# A minibinder against a bacterial DUF4920 protein

We start with an 88-residue minibinder of three helices. Its middle helix lies across the target, a bacterial DUF4920 domain-containing protein, while the first helix and an acidic, aromatic tail add further contacts.

Target: MKKTMLAILFFVISISYIHAGNGNKYGKEITLKEKTKISSILADPQKYLGKTVLVEGTVVAVCEKRGCWMELASDEKFQKIKIKVKDGEIVFPLEEAGKTALVEGTVYEIKMTKEQAIEAAKHEAEEHGTKFDPASVKGPVTLYQIKGLGAVIK

Starting binder: DIIERIINRQIRIIRRLIRMLERIAQEEEENGLSQQETIYILIMIWRLKRILRRLLRMRRRLRARNGGEDYEYDEYDYFDDFFYDILQ

Predicted starting complex, target first:
Amino acid sequence: MKKTMLAILFFVISISYIHAGNGNKYGKEITLKEKTKISSILADPQKYLGKTVLVEGTVVAVCEKRGCWMELASDEKFQKIKIKVKDGEIVFPLEEAGKTALVEGTVYEIKMTKEQAIEAAKHEAEEHGTKFDPASVKGPVTLYQIKGLGAVIK
Amino acid sequence: DIIERIINRQIRIIRRLIRMLERIAQEEEENGLSQQETIYILIMIWRLKRILRRLLRMRRRLRARNGGEDYEYDEYDYFDDFFYDILQ
């Protein structure tokens, strides 16, 4: 029942997303030739920390307010990584969601104390209208993101 | 009061849909979802969360008027950079 209804909805959405185009360019020209899998970065982020990589993935979310970040789906199910750009230099429009992005950028970490992680999760929960239990945060959190330098989104 | 009840109903419906989609995505192996189906679920959740944010903003504005405040800016639009600085 739920799968049948979900399958019908997916079929309709899939037809709507068939596109052919040259793509939109953002930021600096891409210089790297070889792609790095998002899953490889997330499996061993210390190997890539501070390095410039070229990643590819489907855009699954875009910042509604300023377009200053987007999330790319990984080559592995359920994984995604955030691409953050400097405010005012690159703006990702909402229409890029569902398209494939090729992004050159630098891997960095965000280290948060337990208190900082609680505040970040509370803010995200309030922004999305979801509930958040502060006890669910067990200690300090490290996130890995990409500072986007250039992108092509098709 | 009647308007707020309508908004609260819409919020509950949207939250319920989000939770259902998150559960389906969480159980991808048990549900036999393809990579593409998982991606579409993530996009749908993102779109529903945008609608929910708009409803919550509307409710906040309605409650501010009922509390006697004259005028109010949308603080979410101005404070995204503020929370970015906290994460650094």

Every structure and outcome here is computed rather than measured, so real binding may differ.

On the binder's helix 2, W46 nestles among the target's A61, V62, L94 and A97, while L42 and I43 cover target V60. On either side, binder Q35 hydrogen-bonds to the target backbone and binder R53 pairs with target E64. We compare each variant with its parent, the best design so far.

## Helix 1 and the aromatic tail

We begin in helix 1 with R15Q, and predicted affinity rises sharply. The arginine hydrogen-bonds to the backbone of target G129; the glutamine reaches the backbone of both H128 and G129, where a target helix ends. Its shorter, neutral amide may suit those backbone groups better. The binder also shifts, bringing its K49 into a salt bridge with target E124, and its Y73 and Y76 against target E127 and K65, so the gain may extend beyond this site. R15Q carries forward.

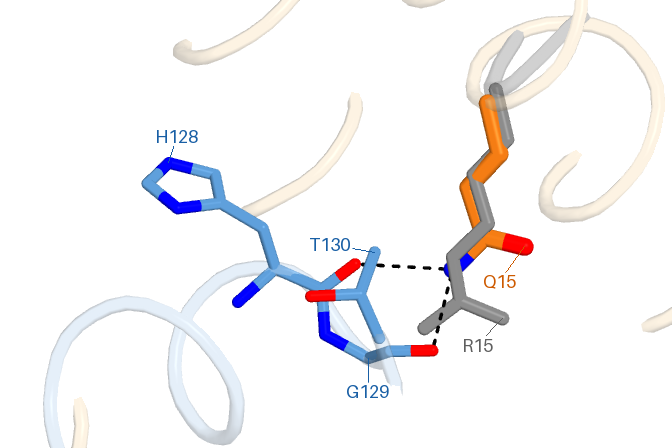
R15Q beside target H128, G129 and T130, with the old side chain gray, the new one orange and the target's residues blue. In every panel, a dashed line is a polar contact in that particular model; the text follows the consensus of the predictions, so the two can differ.

Next comes Y76F, in the loop before helix 3, which is predicted to bind worse. Tyrosine lies against the target's K65 and R66, whereas phenylalanine ends up at target H123 as the pose changes. The binder's Y73, D77 and Y78 lose contacts too. The hydroxyl perhaps helps hold this loop beside the charged patch, and the tyrosine stays.

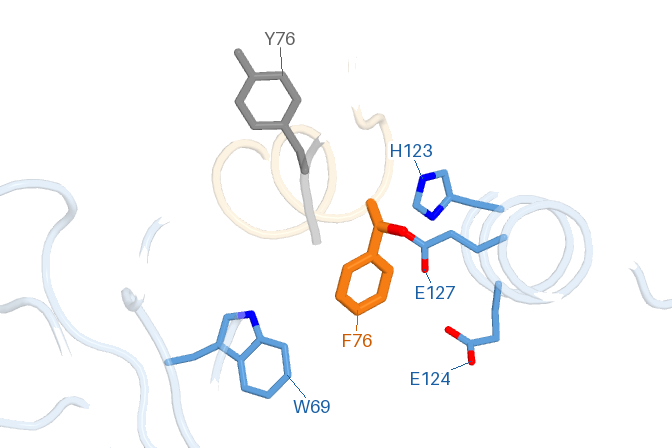
Y76F near target W69, H123, E124 and E127, with the old binder overlaid on the new pose.

With F79I, in helix 3, predicted affinity hardly moves. The ring rests on the target's M112, A120 and L143, while isoleucine finds no lasting partner, and binder Y76 and D77 also lose contacts. The contacts don't explain why this costs so little. We keep the parent.

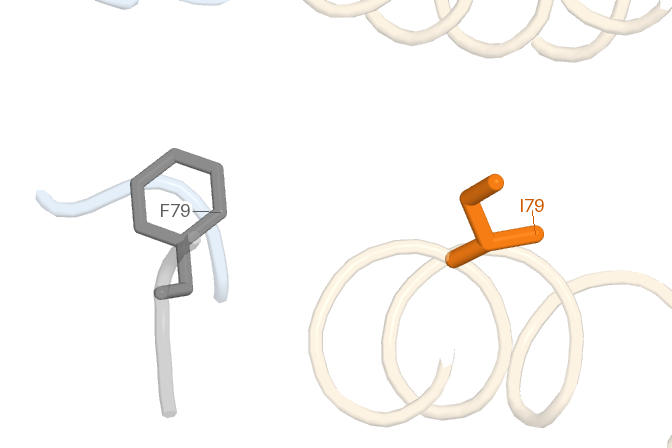
F79I with the old binder overlaid on the new pose and no target residue near enough to draw.

## Helices 2 and 3

The helix 2 substitution T38A is predicted to bind better. Both threonine and alanine sit against the target's K77 and F78, and elsewhere binder Y73 leaves target E127. With no new partner to credit, a plausible reading is that a lone methyl fits this target loop more comfortably than a branched side chain. This variant becomes the parent.

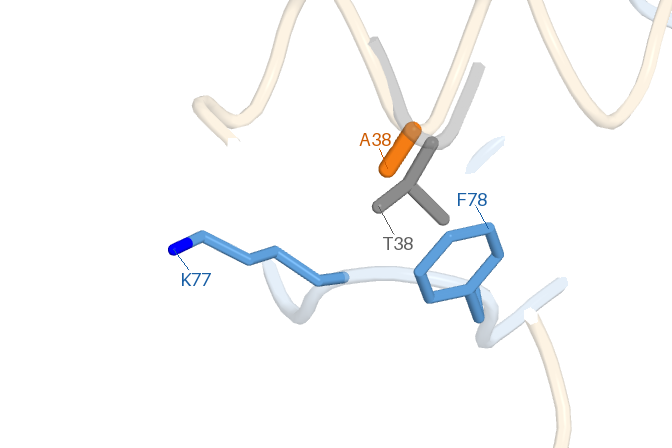
T38A beside target K77 and F78.

D81P, in helix 3, leaves predicted affinity about level. Aspartate only grazes target R66; proline meets target A121 in a shifted pose. Binder D77 gains a salt bridge with target K84 and binder F79 reaches target V141, but binder D80 approaches the similarly charged target E124. These effects may cancel, and the substitution is set aside.

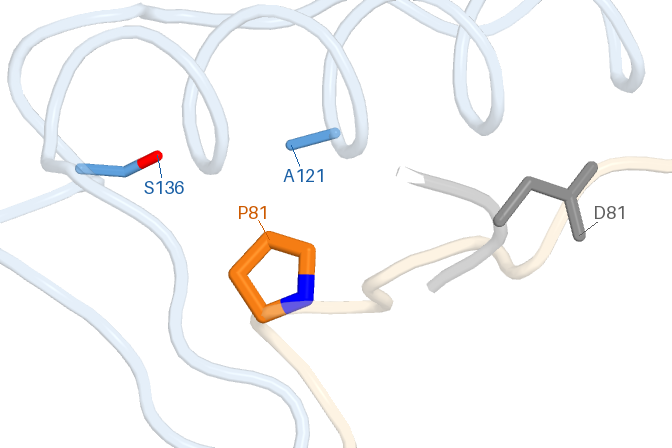
D81P near target A121 and S136, with the old binder superimposed on the new pose.

Back in helix 2, R50M is predicted to bind much like the parent. Arginine brushes the target's E64 and L94, and methionine settles against E64. The positive charge here seems to contribute little, despite the nearby acid. The arginine remains.

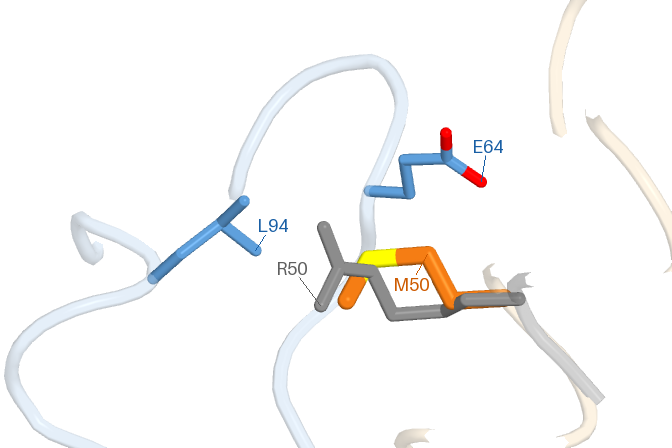
R50M beside target E64 and L94.

F79Y also brings no real change in predicted affinity. In the current parent, phenylalanine touches target M112; tyrosine adds target A120 and L143. The binder's loop engages further too, with D74 pairing with target K65 and E75 meeting target C63 and the backbone of target E64. The added contacts bring no evident advantage, so phenylalanine stays.

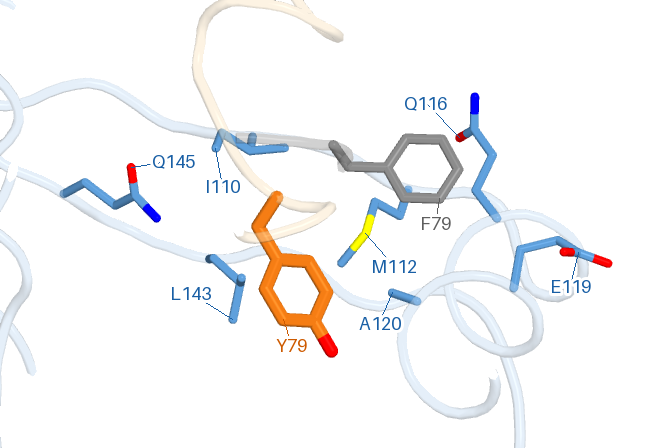
F79Y among target I110, M112, Q116, E119, A120, L143 and Q145.

## Around the target's F78

When we turn to A25L, in helix 1, predicted affinity falls. Leucine touches target F78 just as alanine does, but the binder moves, and its I41 and L42 come off that ring. Farther away, binder L87 gains target M112, while binder D85 nears another acid, target D87. The larger side chain probably crowds helix 2 away from the ring. We retain alanine.

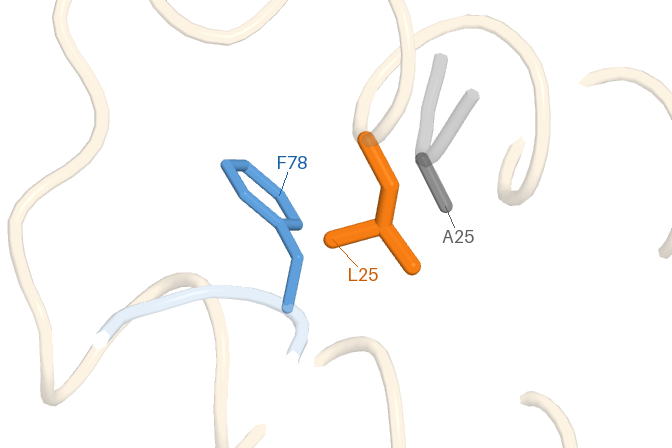
A25L beside target F78.

L42M, on helix 2, is predicted to bind about as well as the parent. Leucine spans the target's V60 and F78; methionine keeps both and adds target A73. The pose adjusts, placing binder Y76 against target E127 and binder D77 against target K65. This hydrophobic patch appears to accept either side chain, and the parent stands.

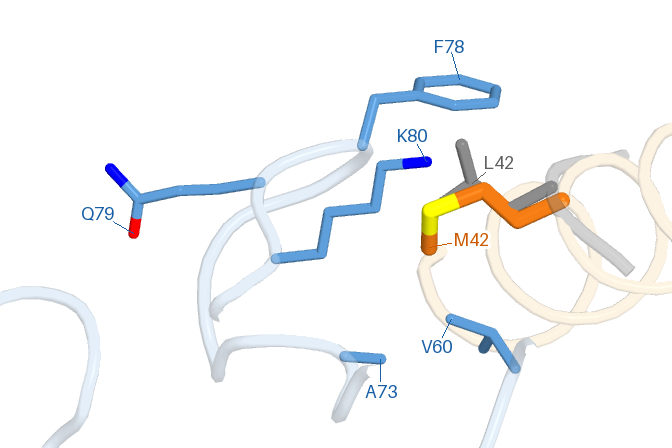
L42M among target V60, A73, F78, Q79 and K80.

With A38I, predicted affinity falls. Isoleucine still meets the target's K77 and F78, but the binder's A25, L33 and I41 all lose their hold on that ring. As with threonine, a branched side chain seems too bulky for the space, here apparently pushing its neighbors off the target. Alanine is kept.

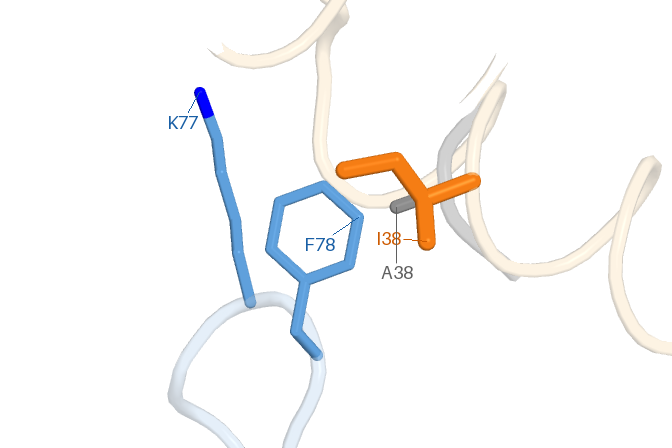
A38I beside target K77 and F78.

At the same position, A38S holds predicted affinity steady. Serine keeps alanine's contacts with target K77 and F78. Since it carries a hydroxyl as threonine does, the comparison suggests that size and branching matter more here than polarity. We continue with alanine.

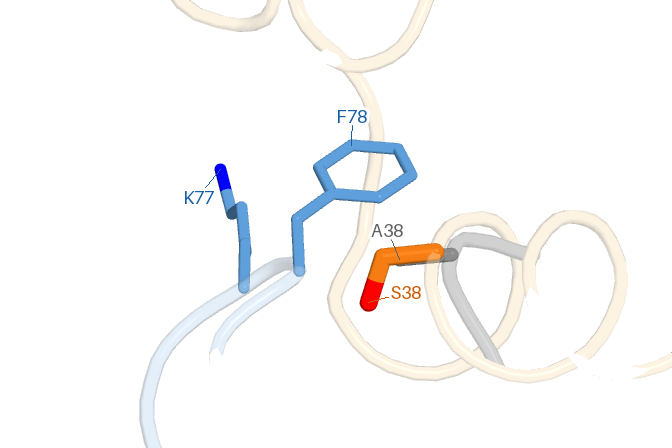
A38S beside target K77 and F78.

## The acidic loop and the end of helix 3

D74Y, in the binder's loop, makes little difference to predicted affinity. Neither aspartate nor tyrosine contacts the target consistently, which may be why exchanging a charge for a ring goes unnoticed. The parent is unchanged.

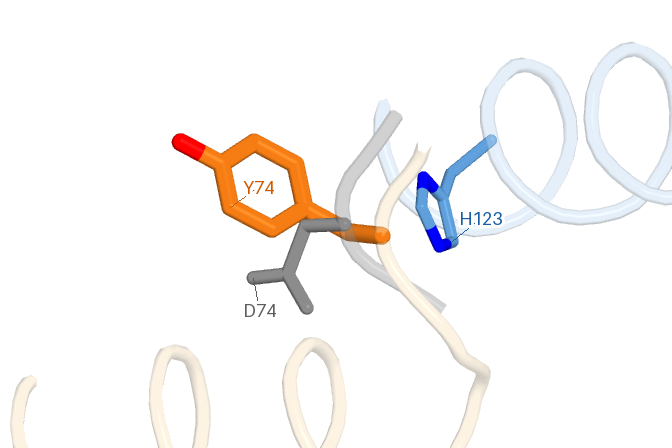
D74Y with target H123 nearby.

Near the end of helix 3, L87F is predicted to bind neither better nor worse. Leucine has no stable contact, while phenylalanine reaches the target's I110 and K111. Packing so close to the chain's end may be too peripheral to matter, and leucine stays.

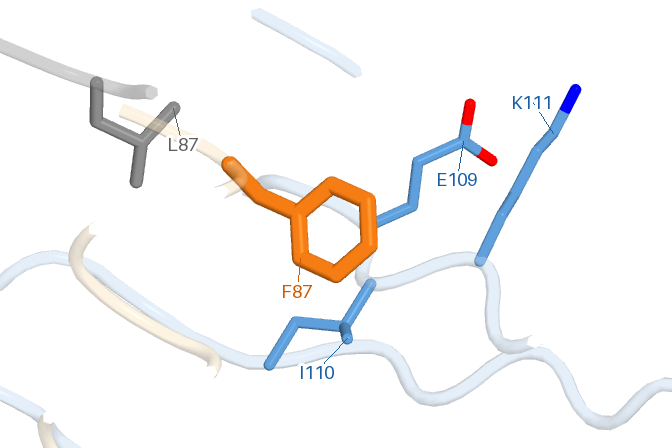
L87F near target E109, I110 and K111, with the old binder overlaid on the new pose.

For D74T, predicted affinity is again essentially flat. Threonine, like aspartate, forms no persistent contact, so its branching presumably has nothing to crowd. It is not carried forward.

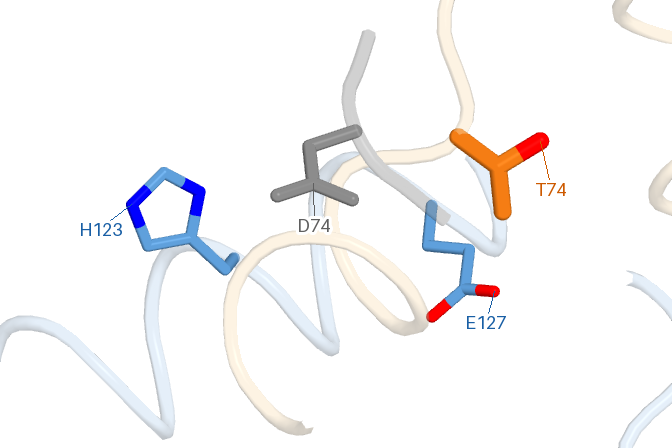
D74T with target H123 and E127 nearby.

D74S likewise leaves predicted affinity about where it is. Serine engages the target no more than aspartate does, although the binder repositions, with its Y76 and F79 meeting target H123 and its D77 meeting target K65. Position 74 appears tolerant of quite different side chains, and we keep the aspartate.

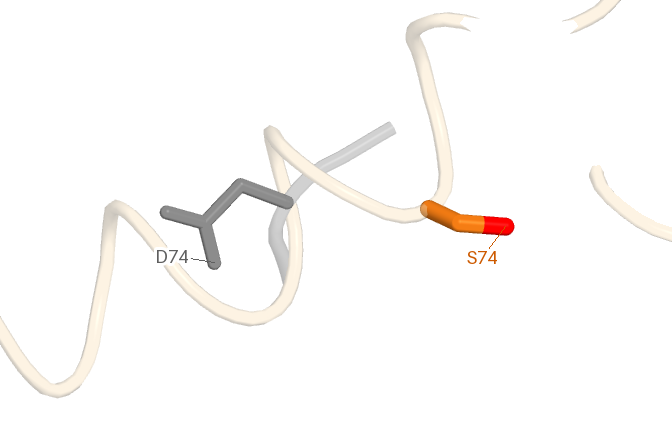
D74S with the old binder superimposed on the new pose and no target residue close enough to show.

## The whole interface

The best design overall carries R15Q and T38A: DIIERIINRQIRIIQRLIRMLERIAQEEEENGLSQQEAIYILIMIWRLKRILRRLLRMRRRLRARNGGEDYEYDEYDYFDDFFYDILQ

It is predicted to bind far better than the starting design, and its interface is modelled with confidence.

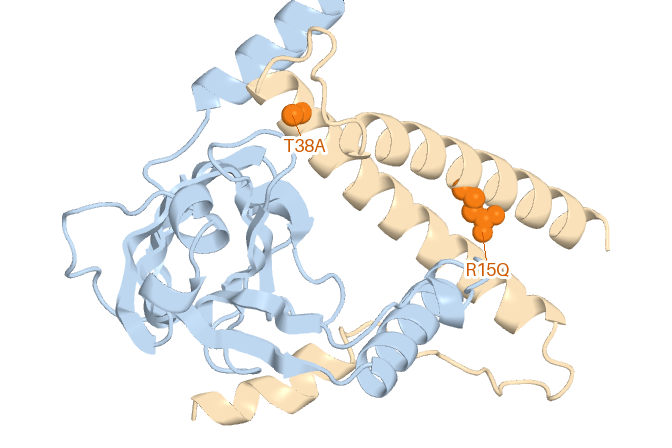
The final complex, with the target pale blue, the binder pale orange and the R15Q and T38A side chains as orange spheres.

So what does this target want? The predictions favor a helix with a hydrophobic face: binder I39, L42, I43 and W46 cover the target strand around V60. Polar contacts flank them, with binder Q35 bonding to the backbone of target S74 and K77, binder K49 pairing with target E124, and binder R53 and R54 with target E64. Of these binder positions only 42 is varied, so the others' roles are inferred from the structure alone.

The substitutions speak more directly. On the binder, the predictions favor glutamine at 15, bonding to the backbone of target H128 and G129, and tyrosine over phenylalanine at 76, beside target K65 and R66. Around target F78 they favor small residues, alanine at binder position 25 and alanine or serine at 38. Bulk at these two sites is the thing to avoid, because it appears to displace neighbors from the ring. The changes tried at binder positions 42, 50, 74, 79, 81 and 87 bring no predicted gain, even when they add contacts.